Researcher: The target is a YolD-like family protein from Kroppenstedtia pulmonis, possibly just one domain of it. The site is mostly helical, with a few loop residues, and the binder is a nanobody, numbered sequentially along its chain.

Target: MNLDRFHLSHWKDLSFEERLKALQDLEHHYAKVQGRKPRNVESEKMPGLNYMGYYDPSQDIIKINEDHIKQDDFHYCCVETVIHEGRHAYQEE

Starting nanobody: QVQLVESGGGLVQPGRSLRLSCAASGYSSNSALRAWYRQAPGKQRELVASILSSGGTVYADSVKGRFTISRDNGKNTVYLQMNSLKPEDTAVYYCNVFLADYWGQGTQVTVSS

Modeller: All structures and outcomes here are predictions, untested by experiment. The starting design, our first incumbent, has no reliable docking pose.

Researcher: Is the substitution Ser31Leu, in CDR1, predicted to harm or help the complex?

Modeller: Neither; it is roughly neutral. The greasier side chain leaves the pose just as uncertain, so Ser31 stays.

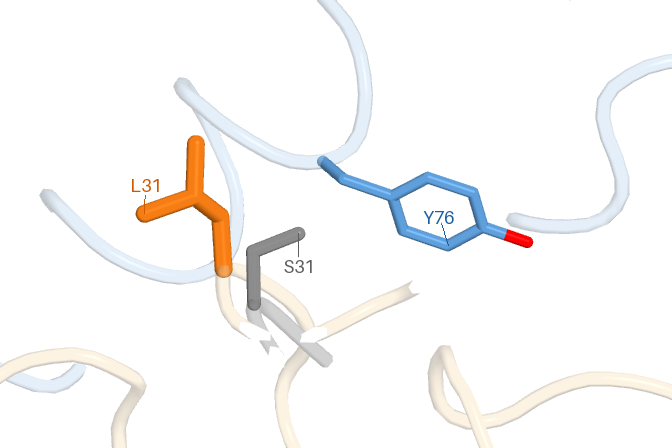
Ser31Leu near target Tyr76, with the old side chain gray, the new one orange and target residues blue. In every panel, a dashed line is a polar contact in that particular model; the description keeps to bonds found in a majority of the models.

Researcher: What is the modelled verdict on Ala100Gly in CDR3: tighter, looser or the same?

Modeller: Tighter, and this variant becomes the incumbent. A pose emerges in which Gly100 just brushes target His7. Losing the methyl group may give the loop room or flexibility to settle.

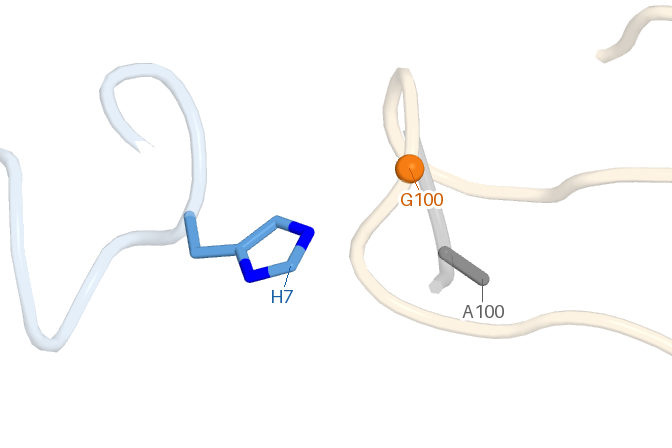
Ala100Gly with target His7.

Researcher: Does Asn30Ser/Leu33Ile/Gly56Ser/Asp101Glu, spanning all three CDRs, raise, lower or preserve predicted binding?

Modeller: It preserves it, so the incumbent stays. Position 30 has no lasting contact either way, position 33 shifts from target Ile83 to Glu80, and Ser56 grazes target His84 as well as Arg87. Glu101 adds hydrogen bonds to target His7 and Tyr76, while framework Leu47 leaves target His29. Gains and losses may cancel.

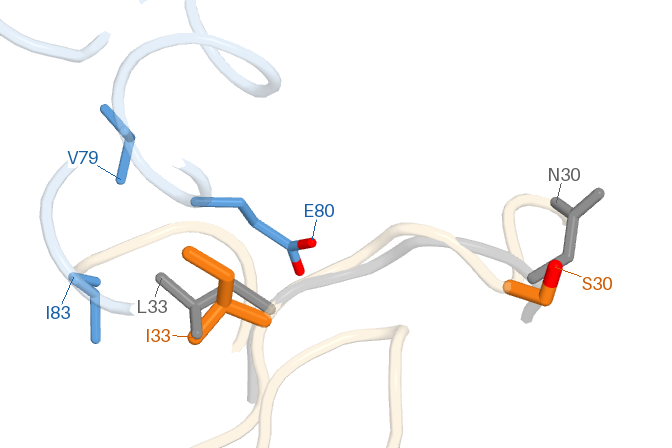
Leu33Ile and Asn30Ser with target Val79, Glu80 and Ile83.

Researcher: Is Ser31Asn/Thr57Ile/Val58Ile/Leu99Ile, also across the CDRs, expected to harm or help?

Modeller: It harms, and the pose becomes unreliable. In the incumbent, Ser31 grazes target Glu80 and Thr57 has a backbone hydrogen bond to Arg87. Val58 rests on target Tyr30, Gln34 and Arg87, and Leu99 on Phe6 and Val79. Reshaping those side chains may spoil the fit, but no single substitution can be blamed.

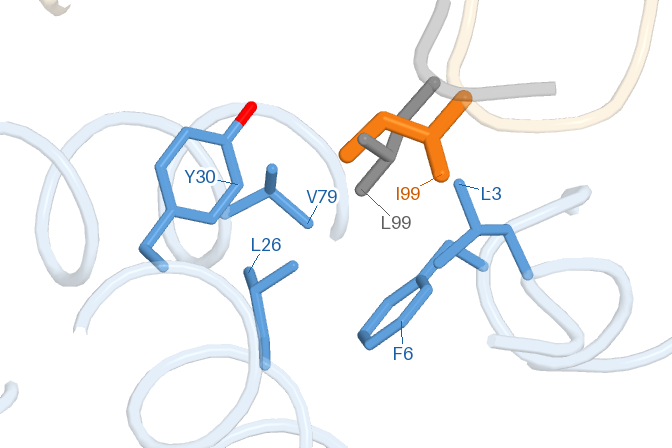
Leu99Ile with target Leu3, Phe6, Leu26, Tyr30 and Val79.

Researcher: And the modelled verdict on Leu52Val/Val58Phe/Leu99Met/Asp101Tyr, in CDR2 and CDR3?

Modeller: Much looser, with no trustworthy pose. The incumbent's Leu52 lies against target Glu80, Ile83 and His84, and its Asp101 against His7. This variant shortens the first, enlarges the second and alters the packing residues 58 and 99, so several fits may fail together.

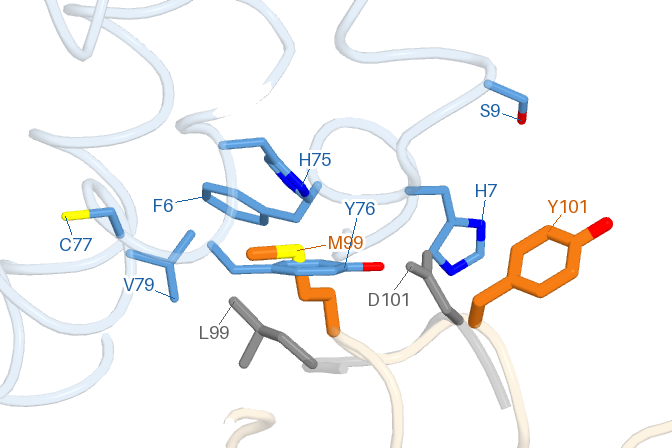
Leu99Met and Asp101Tyr, laid onto the incumbent's pose, with target Phe6, His7, Tyr76 and Val79.

Researcher: What does Ser31His/Val58Asn, in CDR1 and CDR2, do to predicted binding?

Modeller: It lowers it sharply, and docking is again uncertain. Ser31 hardly meets the target, so I suspect the polar amide replacing Val58 against target Tyr30, though the pair isn't separated.

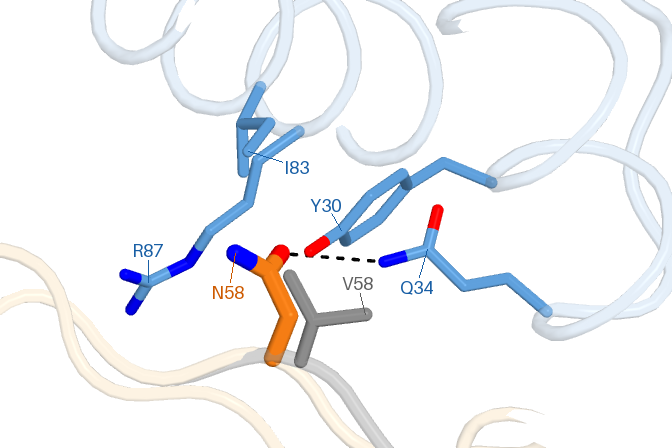
Val58Asn with target Tyr30, Gln34, Ile83 and Arg87.

Researcher: Is Asp101Glu alone predicted to harm or help?

Modeller: It helps greatly, giving a new incumbent. Aspartate only rests against target His7; glutamate keeps that contact, adds a backbone hydrogen bond there and hydrogen-bonds to target Tyr76. The extra methylene probably supplies the reach. Binder Phe98 also gains target His75 and Leu99 gains a backbone hydrogen bond to His7, although Leu47 leaves His29. The earlier companion substitutions apparently masked this benefit.

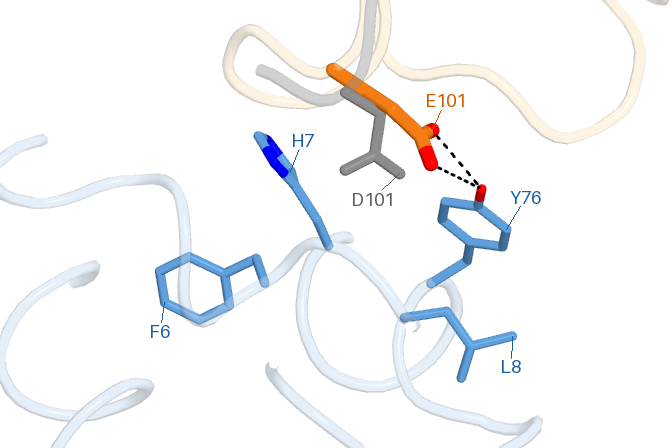
Asp101Glu with target Phe6, His7, Leu8 and Tyr76.

Researcher: Does Glu101Asn come out tighter, looser or the same in the model?

Modeller: Much looser. Asparagine trades target His7 and Tyr76 for a hydrogen bond to Asp4. Binder Phe98 moves from target His75 and Tyr76 to Leu3 and Leu26, and Leu99 loses Phe6, though Leu47 regains His29. Like aspartate, asparagine seems too short, and it also lacks the charge.

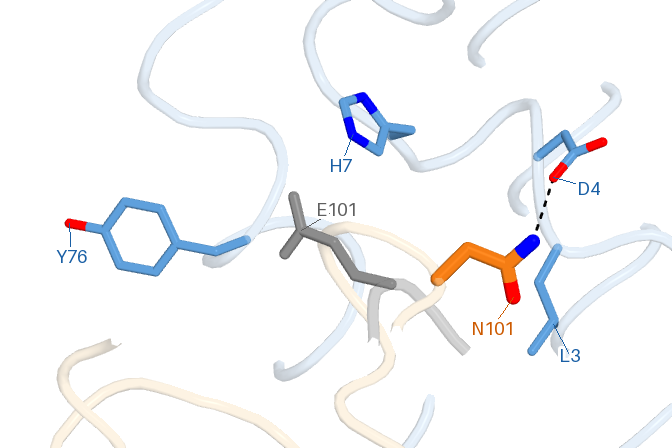
Glu101Asn with target Leu3, Asp4, His7 and Tyr76.

Researcher: Does Leu33Tyr in CDR1 raise, lower or preserve predicted binding?

Modeller: It lowers it greatly, leaving no dependable pose. Leu33 sits against target Ile83 and has a backbone hydrogen bond to Glu80. An aromatic ring is probably too bulky there.

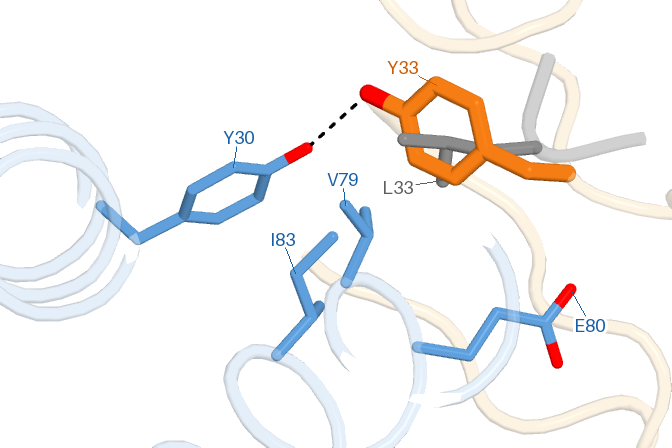
Leu33Tyr with target Tyr30, Val79, Glu80 and Ile83.

Researcher: Should we expect harm or help from Leu99Phe in CDR3?

Modeller: Severe harm, with the docking unresolved. Leu99 nestles among target Leu3, Phe6, Leu26 and Val79. Phenylalanine is hydrophobic too, so the likely trouble is its size and shape.

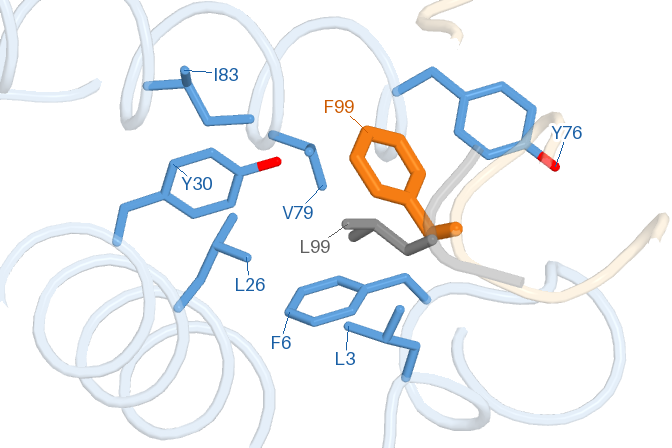
Leu99Phe with target Leu3, Phe6, Leu26 and Val79.

Researcher: What is the predicted verdict on Leu33Arg?

Modeller: Much looser, without a settled pose. Target Glu80 might seem to invite a positive charge, but Leu33 bonds to it through the backbone and packs against Ile83. A long, charged side chain probably suits that space poorly.

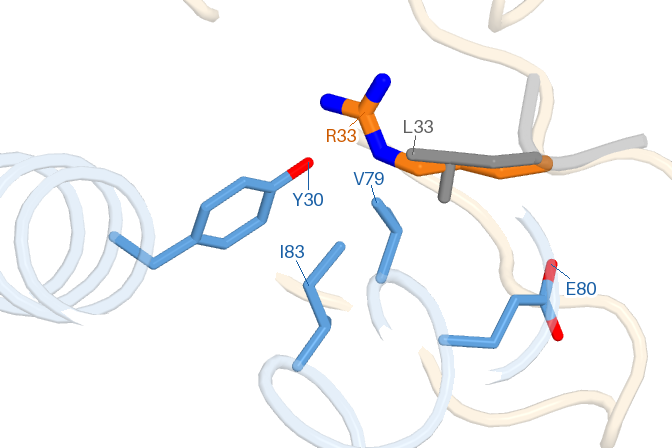
Leu33Arg, laid onto the incumbent's pose, with target Val79, Glu80 and Ile83.

Researcher: How does Phe98Arg in CDR3 affect predicted binding?

Modeller: It raises it, and the variant takes over as incumbent. Phenylalanine lies against target Phe6, His75, Tyr76 and Val79; arginine keeps only Tyr76, while binder Leu33 gains packing on Glu80. The contacts don't readily explain the improvement.

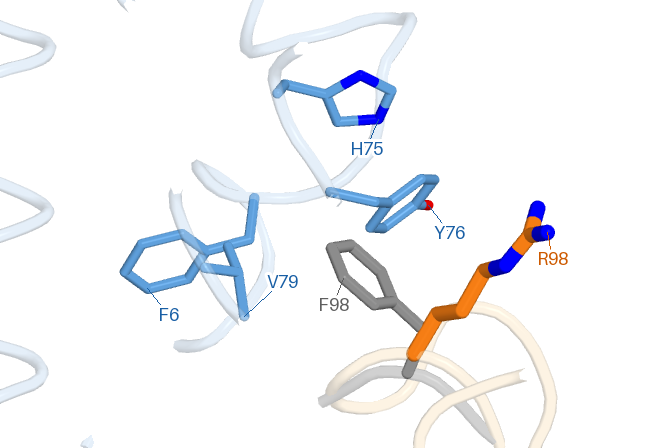
Phe98Arg with target Phe6, His75, Tyr76 and Val79.

Researcher: Is Ser50Thr in CDR2 harmful or helpful in the model?

Modeller: Roughly neutral, so it isn't adopted. Both residues touch and hydrogen-bond to target Tyr30, presumably through the hydroxyl they share. Binder Leu33 loses contact with target Ile83.

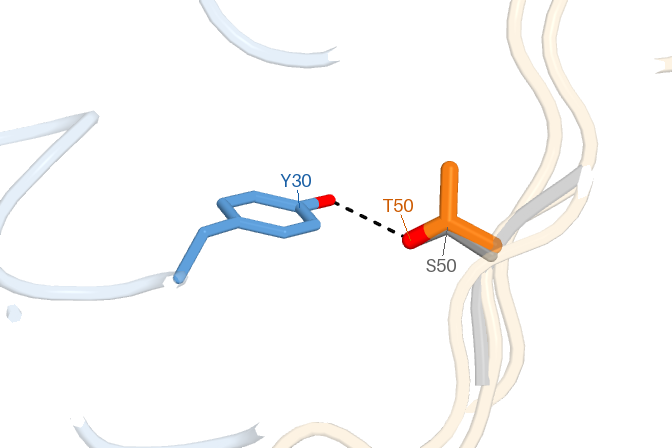
Ser50Thr with target Tyr30.

Researcher: Is Ser50Thr/Gly56Glu, both in CDR2, predicted to be tighter, looser or the same?

Modeller: Tighter, and both carry forward. Gly56 only grazes target Arg87, whereas glutamate forms a salt bridge with it, hydrogen-bonds to His84 and packs against both. Thr50 keeps target Tyr30, and framework Tyr37 gains a hydrogen bond to His29, while binder Leu33 loses Ile83 and Val58 loses Arg87. Since Ser50Thr alone is neutral, Glu56 probably earns the credit.

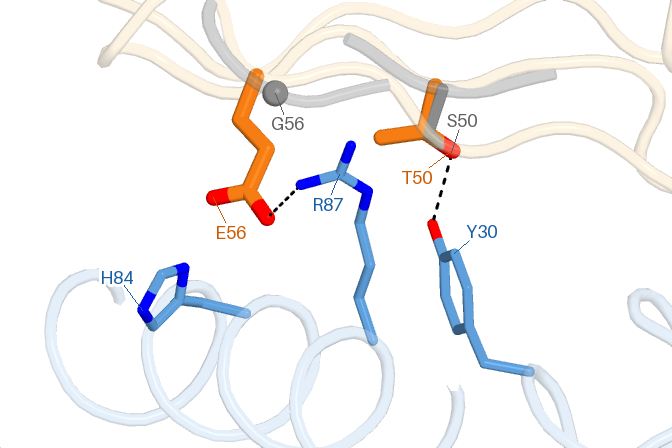
Gly56Glu and Ser50Thr with target Tyr30, His84 and Arg87.

Researcher: Does Ser31Lys/Leu33Ile/Thr57Ser/Tyr59Val, in CDR1 and CDR2, raise, lower or preserve predicted binding?

Modeller: It raises it, making this the incumbent. Ile33 adds target Val79 to the Glu80 packing. Position 31 still skims target Glu80, position 59 skims Gln34, and position 57 keeps its backbone hydrogen bond to Arg87. Binder Tyr37 loses His29, and Leu99 loses Leu26. Isoleucine's branching may fit this helix well, but its contribution isn't isolated.

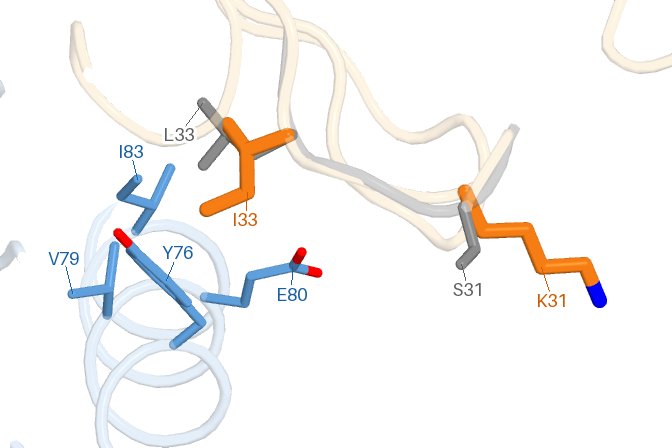
Leu33Ile and Ser31Lys with target Tyr76, Val79, Glu80 and Ile83.

Researcher: Is Ile33Asn/Gly100Glu, in CDR1 and CDR3, expected to harm or help?

Modeller: It harms badly, and no convincing pose remains. Asparagine puts a polar group where Ile33 meets target Val79 and Glu80. Glutamate adds bulk and charge where Gly100 skirts target Leu3 and His7. Either could be responsible.

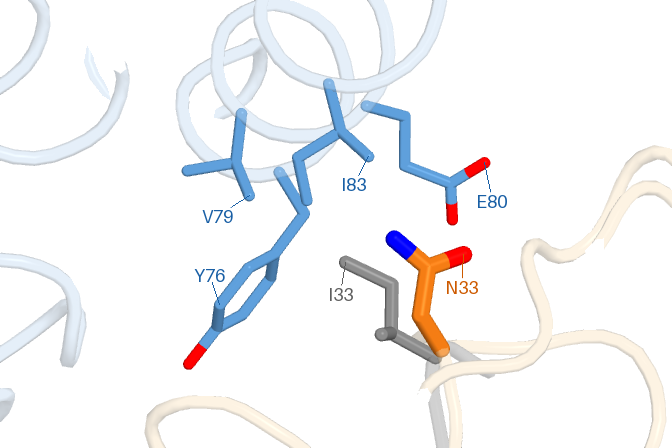
Ile33Asn, laid onto the incumbent's pose, with target Tyr76, Val79, Glu80 and Ile83.

Researcher: What is the modelled verdict on Ser28Thr/Thr50Ser/Val59Tyr/Arg98Phe, across the CDRs?

Modeller: Much looser. Position 28 has no stable contact either way, Ser50 keeps target Tyr30, and Tyr59 brushes Val33 as well as Gln34. Phe98 spreads beyond target Tyr76 to Phe6, His7, His75 and Val79, and binder Leu99 regains Leu26. However, binder Ser57 loses its backbone bond to Arg87, and framework Asp61 stops packing on Gln34. Those losses may outweigh the added packing, which fits the earlier preference for Arg98 without isolating it.

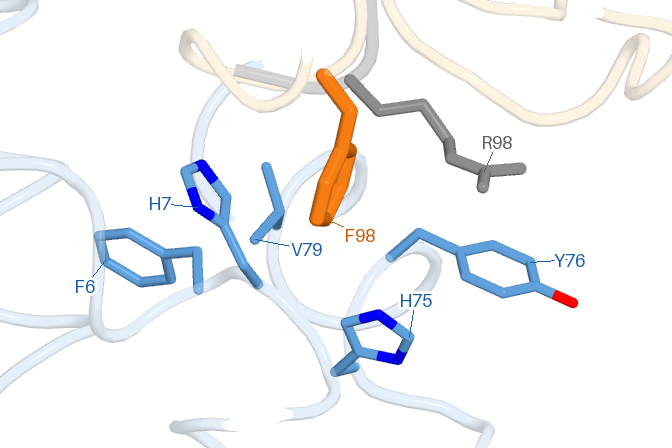
Arg98Phe with target Phe6, His7, His75, Tyr76 and Val79.

Researcher: Which design is best overall?

Modeller: The one carrying Ser31Lys/Leu33Ile/Ser50Thr/Gly56Glu/Thr57Ser/Tyr59Val/Phe98Arg/Ala100Gly/Asp101Glu. It is predicted to bind far better than the start, with a confidently modelled interface.

Its sequence: QVQLVESGGGLVQPGRSLRLSCAASGYSSNKAIRAWYRQAPGKQRELVATILSSGESVVADSVKGRFTISRDNGKNTVYLQMNSLKPEDTAVYYCNVRLGEYWGQGTQVTVSS

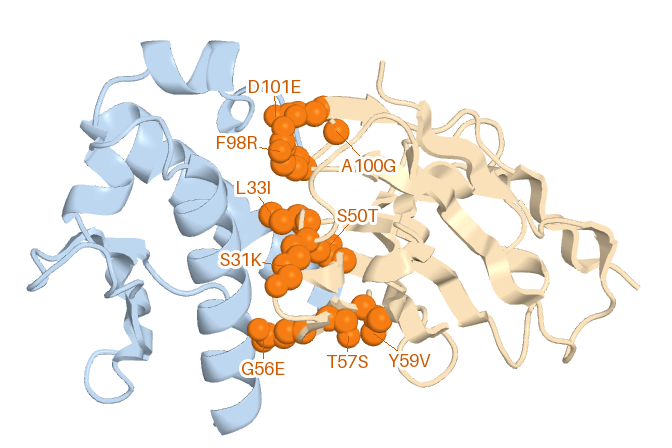
The whole final complex, target pale blue and binder pale orange, with side chains that differ from the start as orange spheres.

Researcher: What does this target want from a binder?

Modeller: In CDR3, the predictions favor Leu99 against target Leu3, Phe6 and Val79, a flexible Gly100, and Glu101 reaching target His7 and Tyr76. They prefer arginine to phenylalanine at 98, despite its sparser contacts.

In CDR2, they favor an acid at 56 for target His84 and Arg87, and a small hydroxyl side chain at 50 for Tyr30. Binder Leu52 and Val58 supply packing, Ser53 hydrogen-bonds to target Glu80, and Ser57 to Arg87. In CDR1, position 33 suits leucine or isoleucine, facing the helix that carries target Glu80. Framework Leu47 and Asp61 complete the interface along target Tyr30, Val33 and Gln34.

The predictions argue against tyrosine or arginine at binder position 33, phenylalanine at 99 and shorter side chains at 101. Replacing Val58 or putting glutamate at 100 also looks risky, though those substitutions appear only in combinations.